Substitutions in an antibody Fv against a SnoaL-like domain protein

The target is a SnoaL-like domain protein from Rhodobacterales: MTDSVSQFFAAWADSDPTTRDAAIDESLGTTIFYADPRTEAPLTTADAVKSYVGQFSEMAPGMPVSAVNISTTLNFARATVHFGAGERVQTGQYIADLDDAGKITRLVGFVGMGAPE

The starting Fv, with heavy and light chains each numbered sequentially, is: VH: EVQLQESGPSLVKPSQTLSLTCSVTGDSIRLNQWSWIRKFPGNKLEYMGYILSDIYTNYHPSLKSRISITRDTSKNQYYLQLNSVTTEDTATYYCARNPYEYWGQGTSVTVSS VL: DIVLTQSPATLSVTPGDSVSLSCRASQSSKAARHWYQQKSHESPRLLIKYATERISGIPSRFSGSGSGTDFTLSINSVETEDFGMYFCQQYSWELGTFGGGTKLEIK

Backbone model:
């Protein structure tokens, strides 16, 4: 069984729009709030999220994306996400709110690992 | 309509830094992938690199040590900096929104003493 | 490190001729394949995306085909406006790579 956060980010690497959109729909709950450093405003519908991830897939075809470390407290998850591979890996931290079915209701992304300076 | 326009010097001396600006109208540079491409004498194209966000850039391996692509979203501009140029960097430089159909007009840069 | 080899380097034709331009990749990949036209003193213009999808506004005499390592741009009944350079491109999350180009010129 794949958790919703892993399923969501695996969709970012899926170049087939039909399977990608299905995976996004399966990972999201009925209320939706998505934001990352590239969004100007939160994305609050499944269609907006699918469009945004589809733009990413078109801009960077075949880029590997995966949630590589997920920690949970109650209905919250912190995920480390890798974008790319090898020397070009970029890392983000995402905080997810999950509903009772384990579906994502809020997901907020940040750049890097959050190391102190 | 989306439009891109390159600006910068047309002549740069060897060992200096080439700096170019791409001004974008009709689209926001916060989204999409913004690239620099150059055409050498002899009609060869080289994809120099792109910027996707302030923290995600990707560069041609042969240019990694001397190229930088940055952006200023408040001005809707992005930039090319190429350090330590030689006569082999003489080319027409284009900015482009990838992967699609929007290219700047190109700016001709000559590296010469 | 994928290299794109375009052939022939130059095609000399008379308007009305039909031509095929070849692009061969050094290895197969899932990367997108695009075709561009560049006329003298102009910027490149995207003709075909994803090997076969003609861009809106591009005349139907242009078509693309191929998969794997071998890709072809076909121009049926060349018109005087078609002369210029043609480039193929491989495009992926890593970087775009261009072929060396084919010059289409009047005989």
């Amino acid at each position: 069984m794949t958790d919703s956060v892993s399923q969501f980010f695996a969709a970012w690497a899926d170049s087939d729009p039909t399977t990608r959109d299905a995976a996004i729909d399966e990972s999201l709950g009925t209320t939706i709030f998505y934001a990352d450093p590239r969004t100007e405003a939160p994305l609050t519908t499944a269609d907006a999220v699918k469009s945004y991830v589809g733009q990413f897939s078109e801009m960077a075809p075949g880029m590997p994306v995966s949630a590589v470390n997920i920690s949970t407290t109650l209905n919250f998850a912190r995920a480390t996400v890798h974008f790319g591979a090898g020397e070009r890996v970029q890392t983000g931290q995402y905080i997810a709110d999950l509903d009772d079915a384990g579906k994502i209701t809020r997901l907020v992304g940040f750049v890097g690992m959050g190391a102190p300076e | 309509e989306v439009q891109l326009q390159e600006s910068g010097p047309s002549l740069v001396k060897p060992s200096q830094t080439l700096s170019l600006t791409c001004s974008v109208t009709g689209d926001s540079i916060r989204l999409n992938q913004w690239s620099w491409i150059r055409k050498f004498p002899g009609n060869k194209l080289e994809y120099m690199g792109y910027i996707l966000s302030d923290i995600y850039t990707n560069y041609h391996p042969s240019l990694k040590s001397r190229i930088s692509i940055t952006r200023d979203t408040s001005k809707n501009q992005y930039y090319l900096q190429l350090n330590s140029v030689t006569t082999e960097d003489t080319a027409t430089y284009y900015c482009a929104r990838n992967p699609y159909e929007y290219w700047g007009q190109g700016t001709s840069v000559t590296v010469s003493s | 490190d994928i290299v794109l080899t375009q052939s022939p380097a130059t095609l000399s034709v008379t308007p009305g001729d039909s031509v095929s331009l070849s692009c061969r990749a050094s290895q197969s990949s899932k990367a997108a394949r695009h075709w561009y036209q560049q006329k003298s003193h102009e910027s490149p213009r995207l003709l075909i995306k994803y090997a076969t999808e003609r861009i809106s506004g591009i005349p139907s005499r242009f078509s693309g085909s191929g998969s794997g390592t071998d890709f072809t741009l076909s121009i049926n009944s060349v018109e005087t406006e078609d002369f210029g350079m043609y480039f193929c491109q491989q495009y992926s999350w890593e970087l775009g790579t261009f072929g060396g180009g084919t010059k289409l010129e009047i005989k």

Every structure and every effect on binding described here is a computational prediction, not a measurement.

The first trial, heavy T57I in CDR-H2, outperforms the starting design in silico. The starting Fv cannot be placed reliably on the target, whereas the variant settles with the backbone of heavy I57 hydrogen-bonded to target R88. Since this bond does not use the side chain, isoleucine may help indirectly by shaping the loop. The variant becomes the incumbent, the design that later trials build on and are compared with.

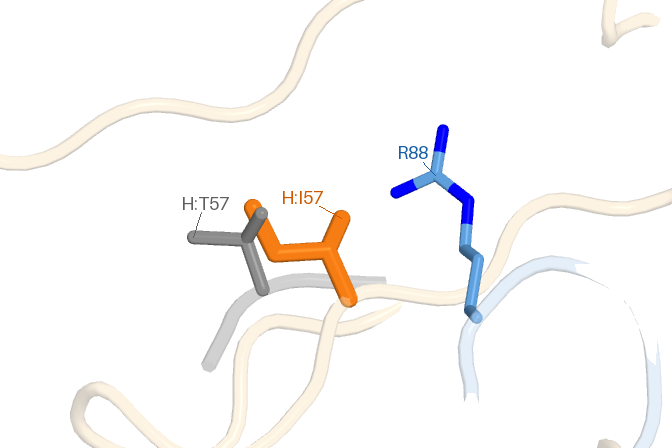
Heavy T57I is shown with target R88, with the old side chain in gray, the new one in orange and target residues in blue. In every panel, a dashed line is a polar contact in that particular model; the text follows the consensus of the predictions, so the two can differ.

Light Y50R, in CDR-L2, leaves the modelled interface about level. The tyrosine only grazes target E58, and arginine forms a salt bridge with it. The new pairing may just repay the cost of taking water away from the charges. The incumbent stays.

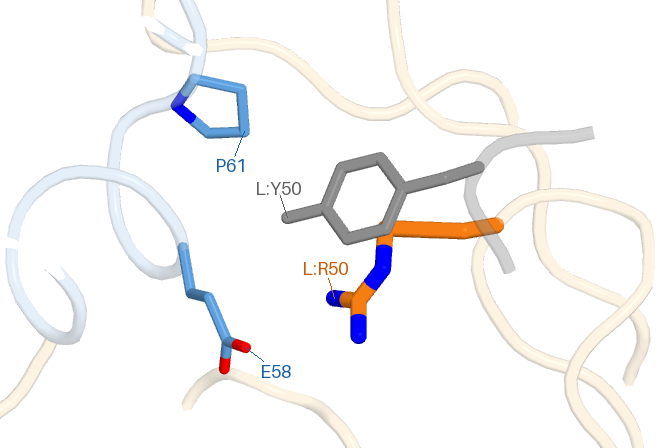
Light Y50R is shown with target E58 and P61.

With heavy L31T, in CDR-H1, the prediction is essentially unchanged. Leucine rests against target R38, which the shorter threonine hardly reaches, while light Y91 gains contact with target M59. The loss and gain may offset each other, and leucine is kept.

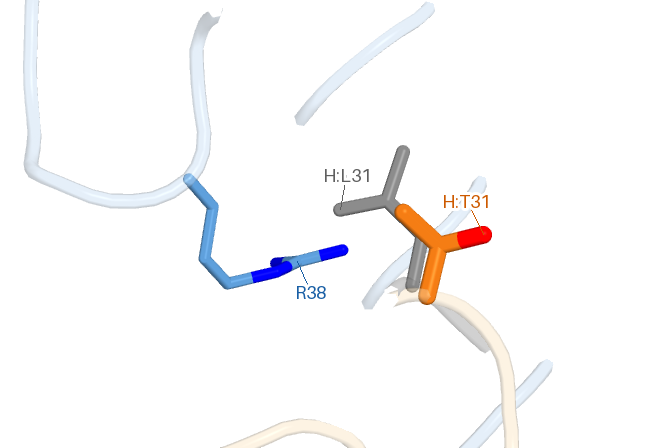
Heavy L31T is shown with target R38.

Heavy I29A, also in CDR-H1, improves the modelled interface greatly. Neither residue makes lasting contact with the target, and the gains appear elsewhere: heavy Q33 meets target M59, heavy L52 meets target F56, and heavy D54 forms a salt bridge with target R38. A smaller side chain plausibly lets the heavy loops seat differently. This is the new incumbent.

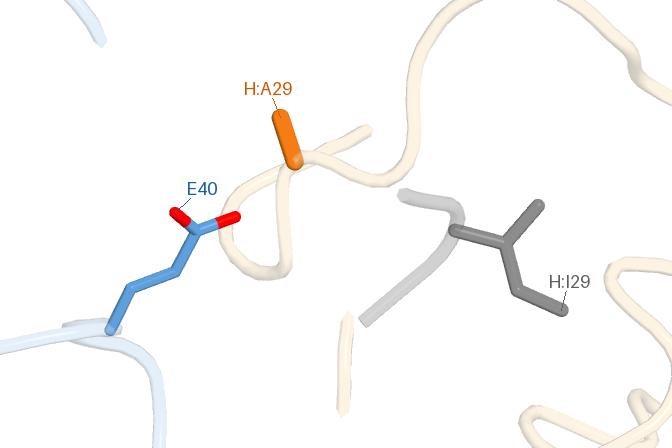
Heavy I29A is shown with target E40, with the old binder laid onto the new pose.

Heavy S53V, in CDR-H2, underperforms in silico. Serine sits against target R38, but valine makes only glancing contact, and the neighboring heavy D54 loses its salt bridge to that arginine. A branched, nonpolar side chain seems to fit poorly beside the charge pair, so serine stays.

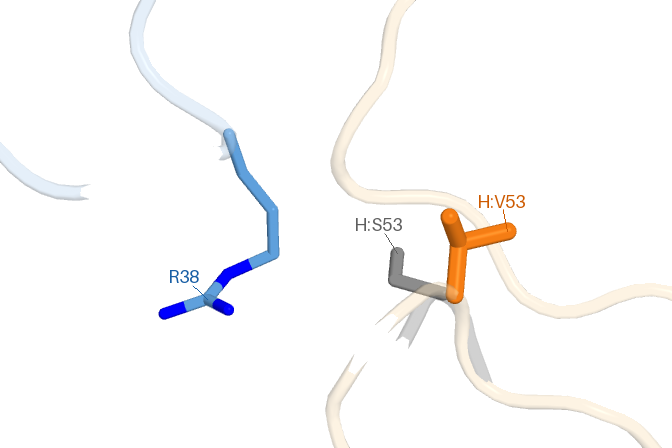
Heavy S53V is shown with target R38.

The modelled interface deteriorates sharply with heavy N58V. This CDR-H2 asparagine has no persistent target contact, and valine merely brushes target R88. Yet heavy L52 parts from target F56, and target R38 loses both the heavy D54 salt bridge and its contact with heavy I55. Asparagine probably supports the loop's conformation, and it is retained.

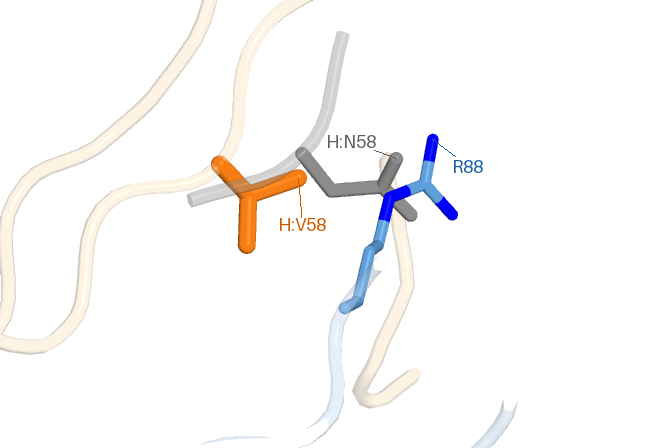
Heavy N58V is shown with target R88.

Next door, heavy Y59E underperforms by a wide margin. Glutamate turns the tyrosine's faint contact with target R88 into a salt bridge, but the bridge between heavy D54 and target R38 disappears. The exchange suggests that a new charge pair is worth little if it disturbs the rest of CDR-H2. The substitution is dropped.

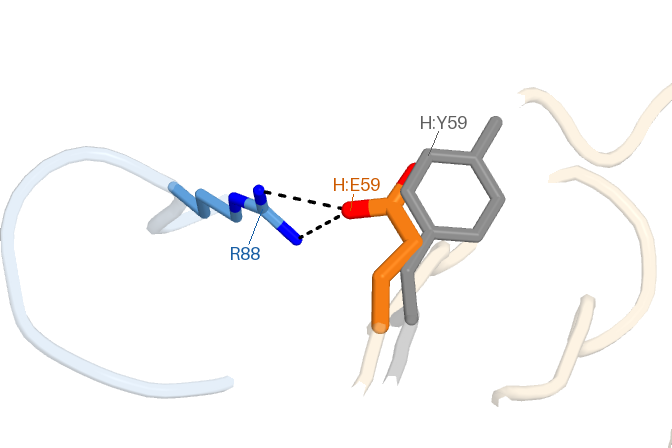
Heavy Y59E is shown with target R88.

Heavy D54K, a charge reversal in CDR-H2, makes the modelled interface much worse. Lysine still lies against target R38 and hydrogen-bonds to the backbone of target P37, but the salt bridge gives way to neighboring positive charges, a likely source of repulsion. Heavy Y56 gains a hydrogen bond to the backbone of target R88, while heavy R30, I57 and N98 lose theirs to target P37, R88 and M59, respectively. Aspartate stays.

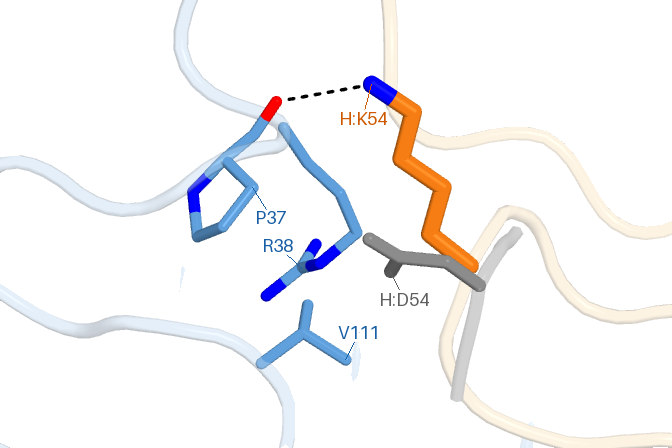
Heavy D54K is shown with target P37, R38 and V111.

Heavy I55H also falls far below the incumbent in silico. The CDR-H2 isoleucine nestles among target R38, F56 and F83, and with histidine the Fv no longer has a dependable placement. A polar ring is probably a poor match for a site lined by phenylalanines. Isoleucine is kept.

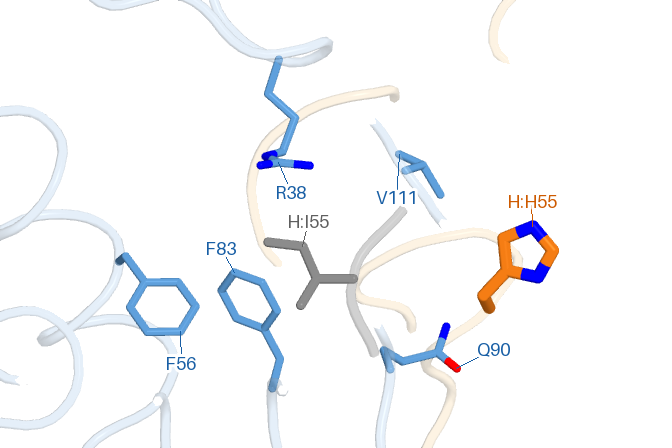
Heavy I55H is shown with target R38, F56, F83, Q90 and V111, with the variant laid onto the earlier design's pose.

With heavy L31R, the modelled interface deteriorates. In the current incumbent, this CDR-H1 leucine contacts target R38, Y52, F56 and M59, and arginine trades all of that for a salt bridge with target E40. Heavy Q33, L52 and I57 also lose contacts with target M59, F56 and R88, respectively. The charge appears unsuited to this largely hydrophobic patch, and leucine remains.

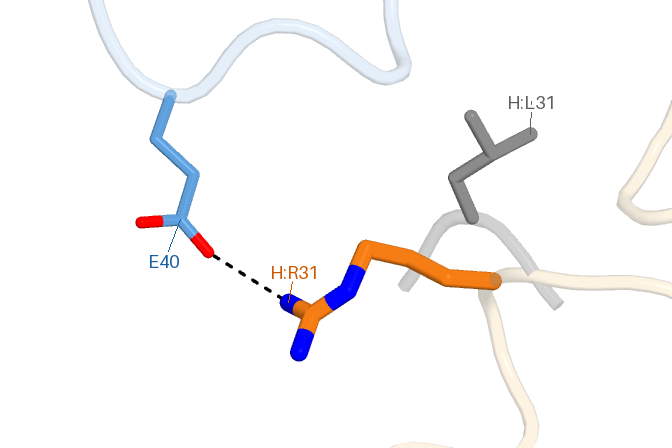
Heavy L31R is shown with target E40, with the old binder laid onto the new pose.

Light W93Y, in CDR-L3, underperforms heavily. Tryptophan spreads across target A60 through P64 and reaches target G84 and A85. Tyrosine preserves the backbone-to-backbone hydrogen bond with target P61 but gives up close contact with P61, G84 and A85. Heavy Q33, L52 and D54 also lose interactions with target M59, F56 and R38, respectively. The larger ring seems necessary to span both target loops, so tryptophan stays.

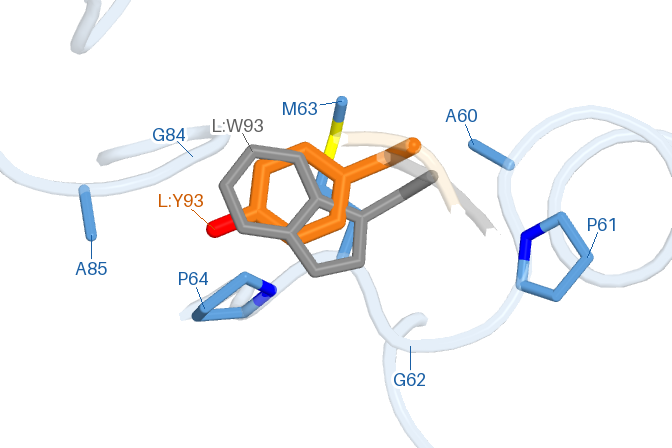
Light W93Y is shown with target A60, P61, G62, M63, P64, G84 and A85.

Heavy R30K, in CDR-H1, outperforms the incumbent in silico. Lysine keeps the arginine's contacts with target R38 and E40 but not its hydrogen bond to the backbone of target P37, and the bond from heavy I57 to target R88 also lapses. These contacts do not account for the gain. Lysine is carried forward.

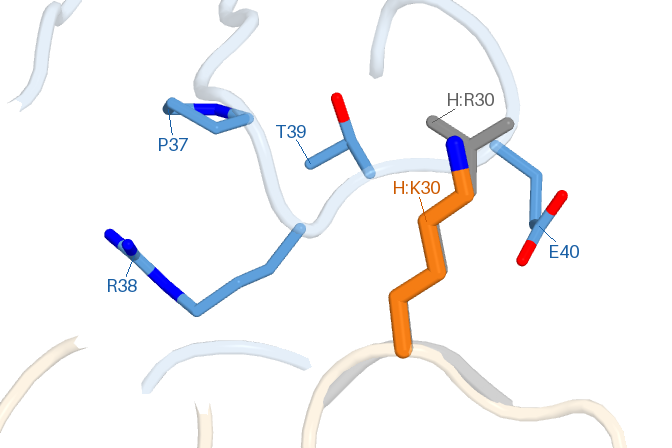
Heavy R30K is shown with target P37, R38, T39 and E40.

The modelled interface improves with heavy Q33M, in the same loop. Glutamine both touches target M59 and hydrogen-bonds to its backbone, while methionine keeps only the packing. Heavy N98 loses its hydrogen bonds to the backbones of target E58 and M59, and heavy Y56 gains contact with target Q90. A flexible, nonpolar neighbor may suit target M59 well enough to outweigh the lost bonds. This variant becomes the incumbent.

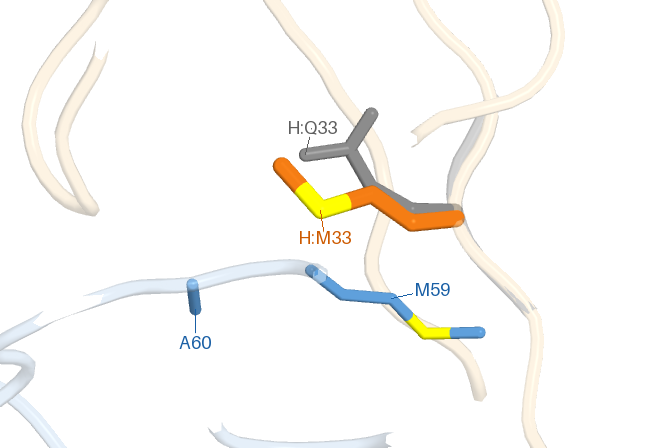
Heavy Q33M is shown with target M59 and A60.

Heavy Y56E, in CDR-H2, underperforms in silico. Tyrosine covers target M63, F83, G84, R88 and Q90, whereas glutamate keeps only M63 and R88, forming a salt bridge with the latter. Heavy N58 and light W93 pick up contacts with target R88, and light W93 bonds to the backbone of target G62. However, heavy L52 leaves target F56, heavy P99 leaves target E58, and heavy K64 loses its salt bridge with target E87. Broad aromatic coverage appears more valuable than the charge pair, and tyrosine is retained.

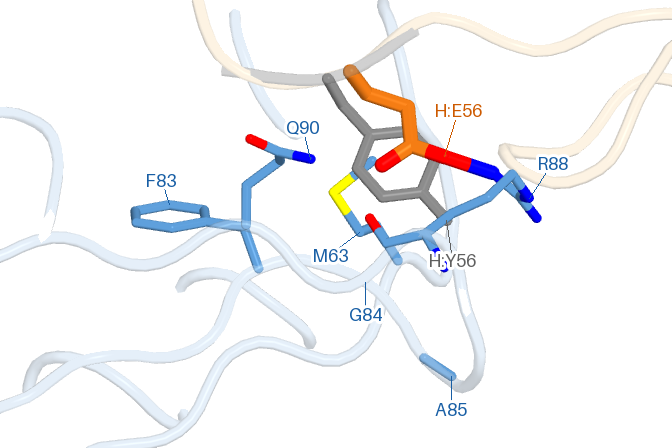
Heavy Y56E is shown with target M63, F83, G84, A85, R88 and Q90.

Light S92D, in CDR-L3, performs on a par with the incumbent. Serine and aspartate both only skim target P61, so the added charge seems to have little to act on. The substitution is not adopted.

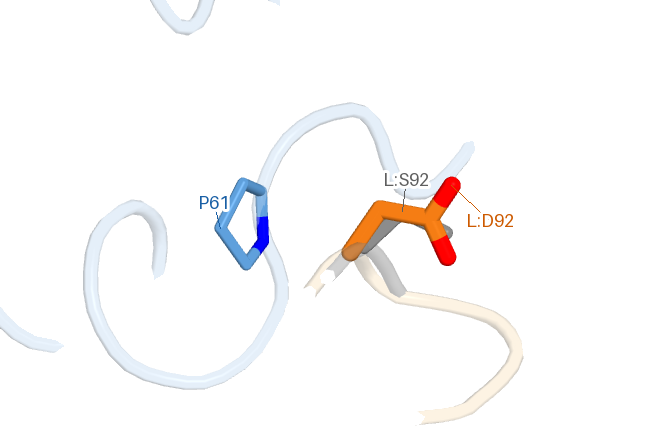
Light S92D is shown with target P61.

With heavy M33L, the modelled interface deteriorates markedly. Leucine still touches target M59, but nearby heavy L31 loses target Y52, F56 and M59. Glutamine and methionine, both unbranched near the backbone and flexible, allow those contacts, so leucine's forked shape may be what displaces them. Methionine stays.

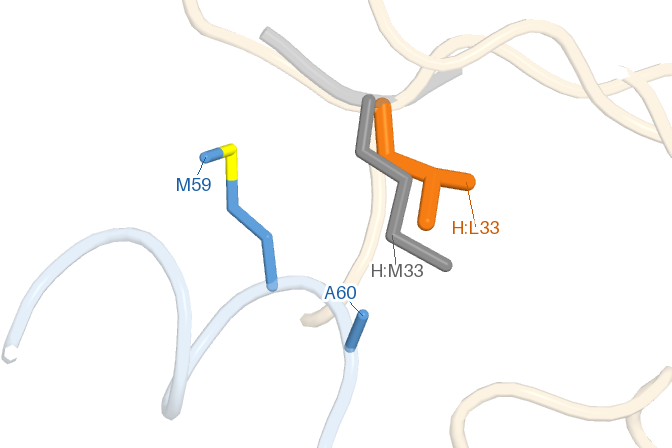
Heavy M33L is shown with target M59 and A60.

Heavy L31R, tried again on the newer incumbent, underperforms severely. Leucine here contacts target R38, Y52, Q55, F56 and M59, of which arginine keeps only R38. Heavy Y56 gains target V89, but heavy D54 loses both its packing and its salt bridge with target R38. Threonine was tolerated before this patch was engaged, so the evidence speaks against a long cationic side chain more than it proves leucine unique. The substitution is rejected.

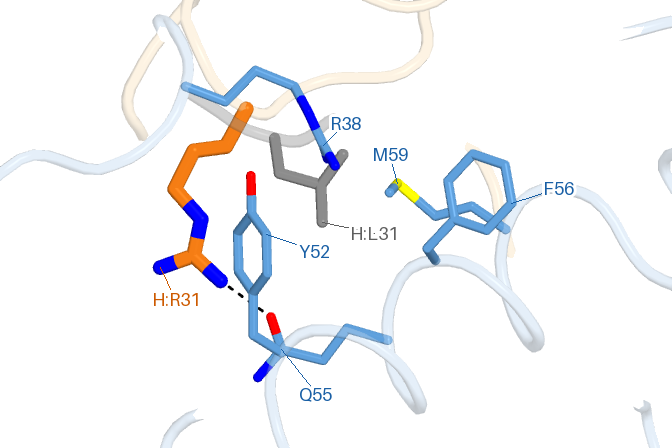
Heavy L31R is shown with target R38, Y52, Q55, F56 and M59.

The best design overall is heavy I29A/R30K/Q33M/T57I with the light chain unchanged. It far outperforms the starting Fv in silico and has a confidently modelled interface, in which the heavy I57 backbone bond to target R88 is present again.

Its sequence is: VH: EVQLQESGPSLVKPSQTLSLTCSVTGDSAKLNMWSWIRKFPGNKLEYMGYILSDIYINYHPSLKSRISITRDTSKNQYYLQLNSVTTEDTATYYCARNPYEYWGQGTSVTVSS VL: DIVLTQSPATLSVTPGDSVSLSCRASQSSKAARHWYQQKSHESPRLLIKYATERISGIPSRFSGSGSGTDFTLSINSVETEDFGMYFCQQYSWELGTFGGGTKLEIK

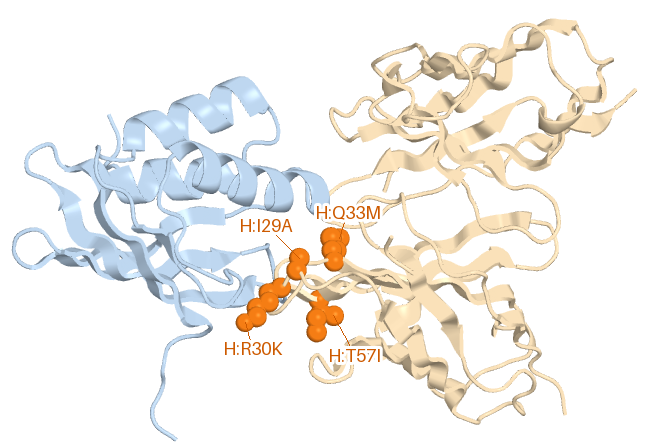
The final complex is shown with the target in pale blue, the binder in pale orange and the side chains that differ from the start as orange spheres.

The predictions favor a binder that covers the target's hydrophobic surface with well-fitted nonpolar side chains: heavy L31, M33 and L52 over the helical patch of target Y52, F56 and M59, and heavy I55 against target F56 and F83. Large aromatics suit the adjoining surface, with heavy Y56 reaching from target M63 to Q90 and light W93 spanning the target loops at P61 and G84. Light Y91 adds a hydrogen bond to the backbone of target M59. The best-supported charge pair is heavy D54 with target R38, which is lost in many of the poorer variants. Framework lysines heavy K64 and light K49 also pair with target E87 and E58, though neither was varied.

Around this core, the predictions favor a small residue at heavy 29, lysine at heavy 30, isoleucine at heavy 57, and keeping heavy S53, N58 and Y59. They disfavor positive charge at heavy 31 or 54, histidine at heavy 55, leucine at heavy 33 and a smaller ring at light 93. Substitutions that add a salt bridge to target E40, E58 or R88 bring no predicted gain, and they are best avoided wherever they displace existing packing.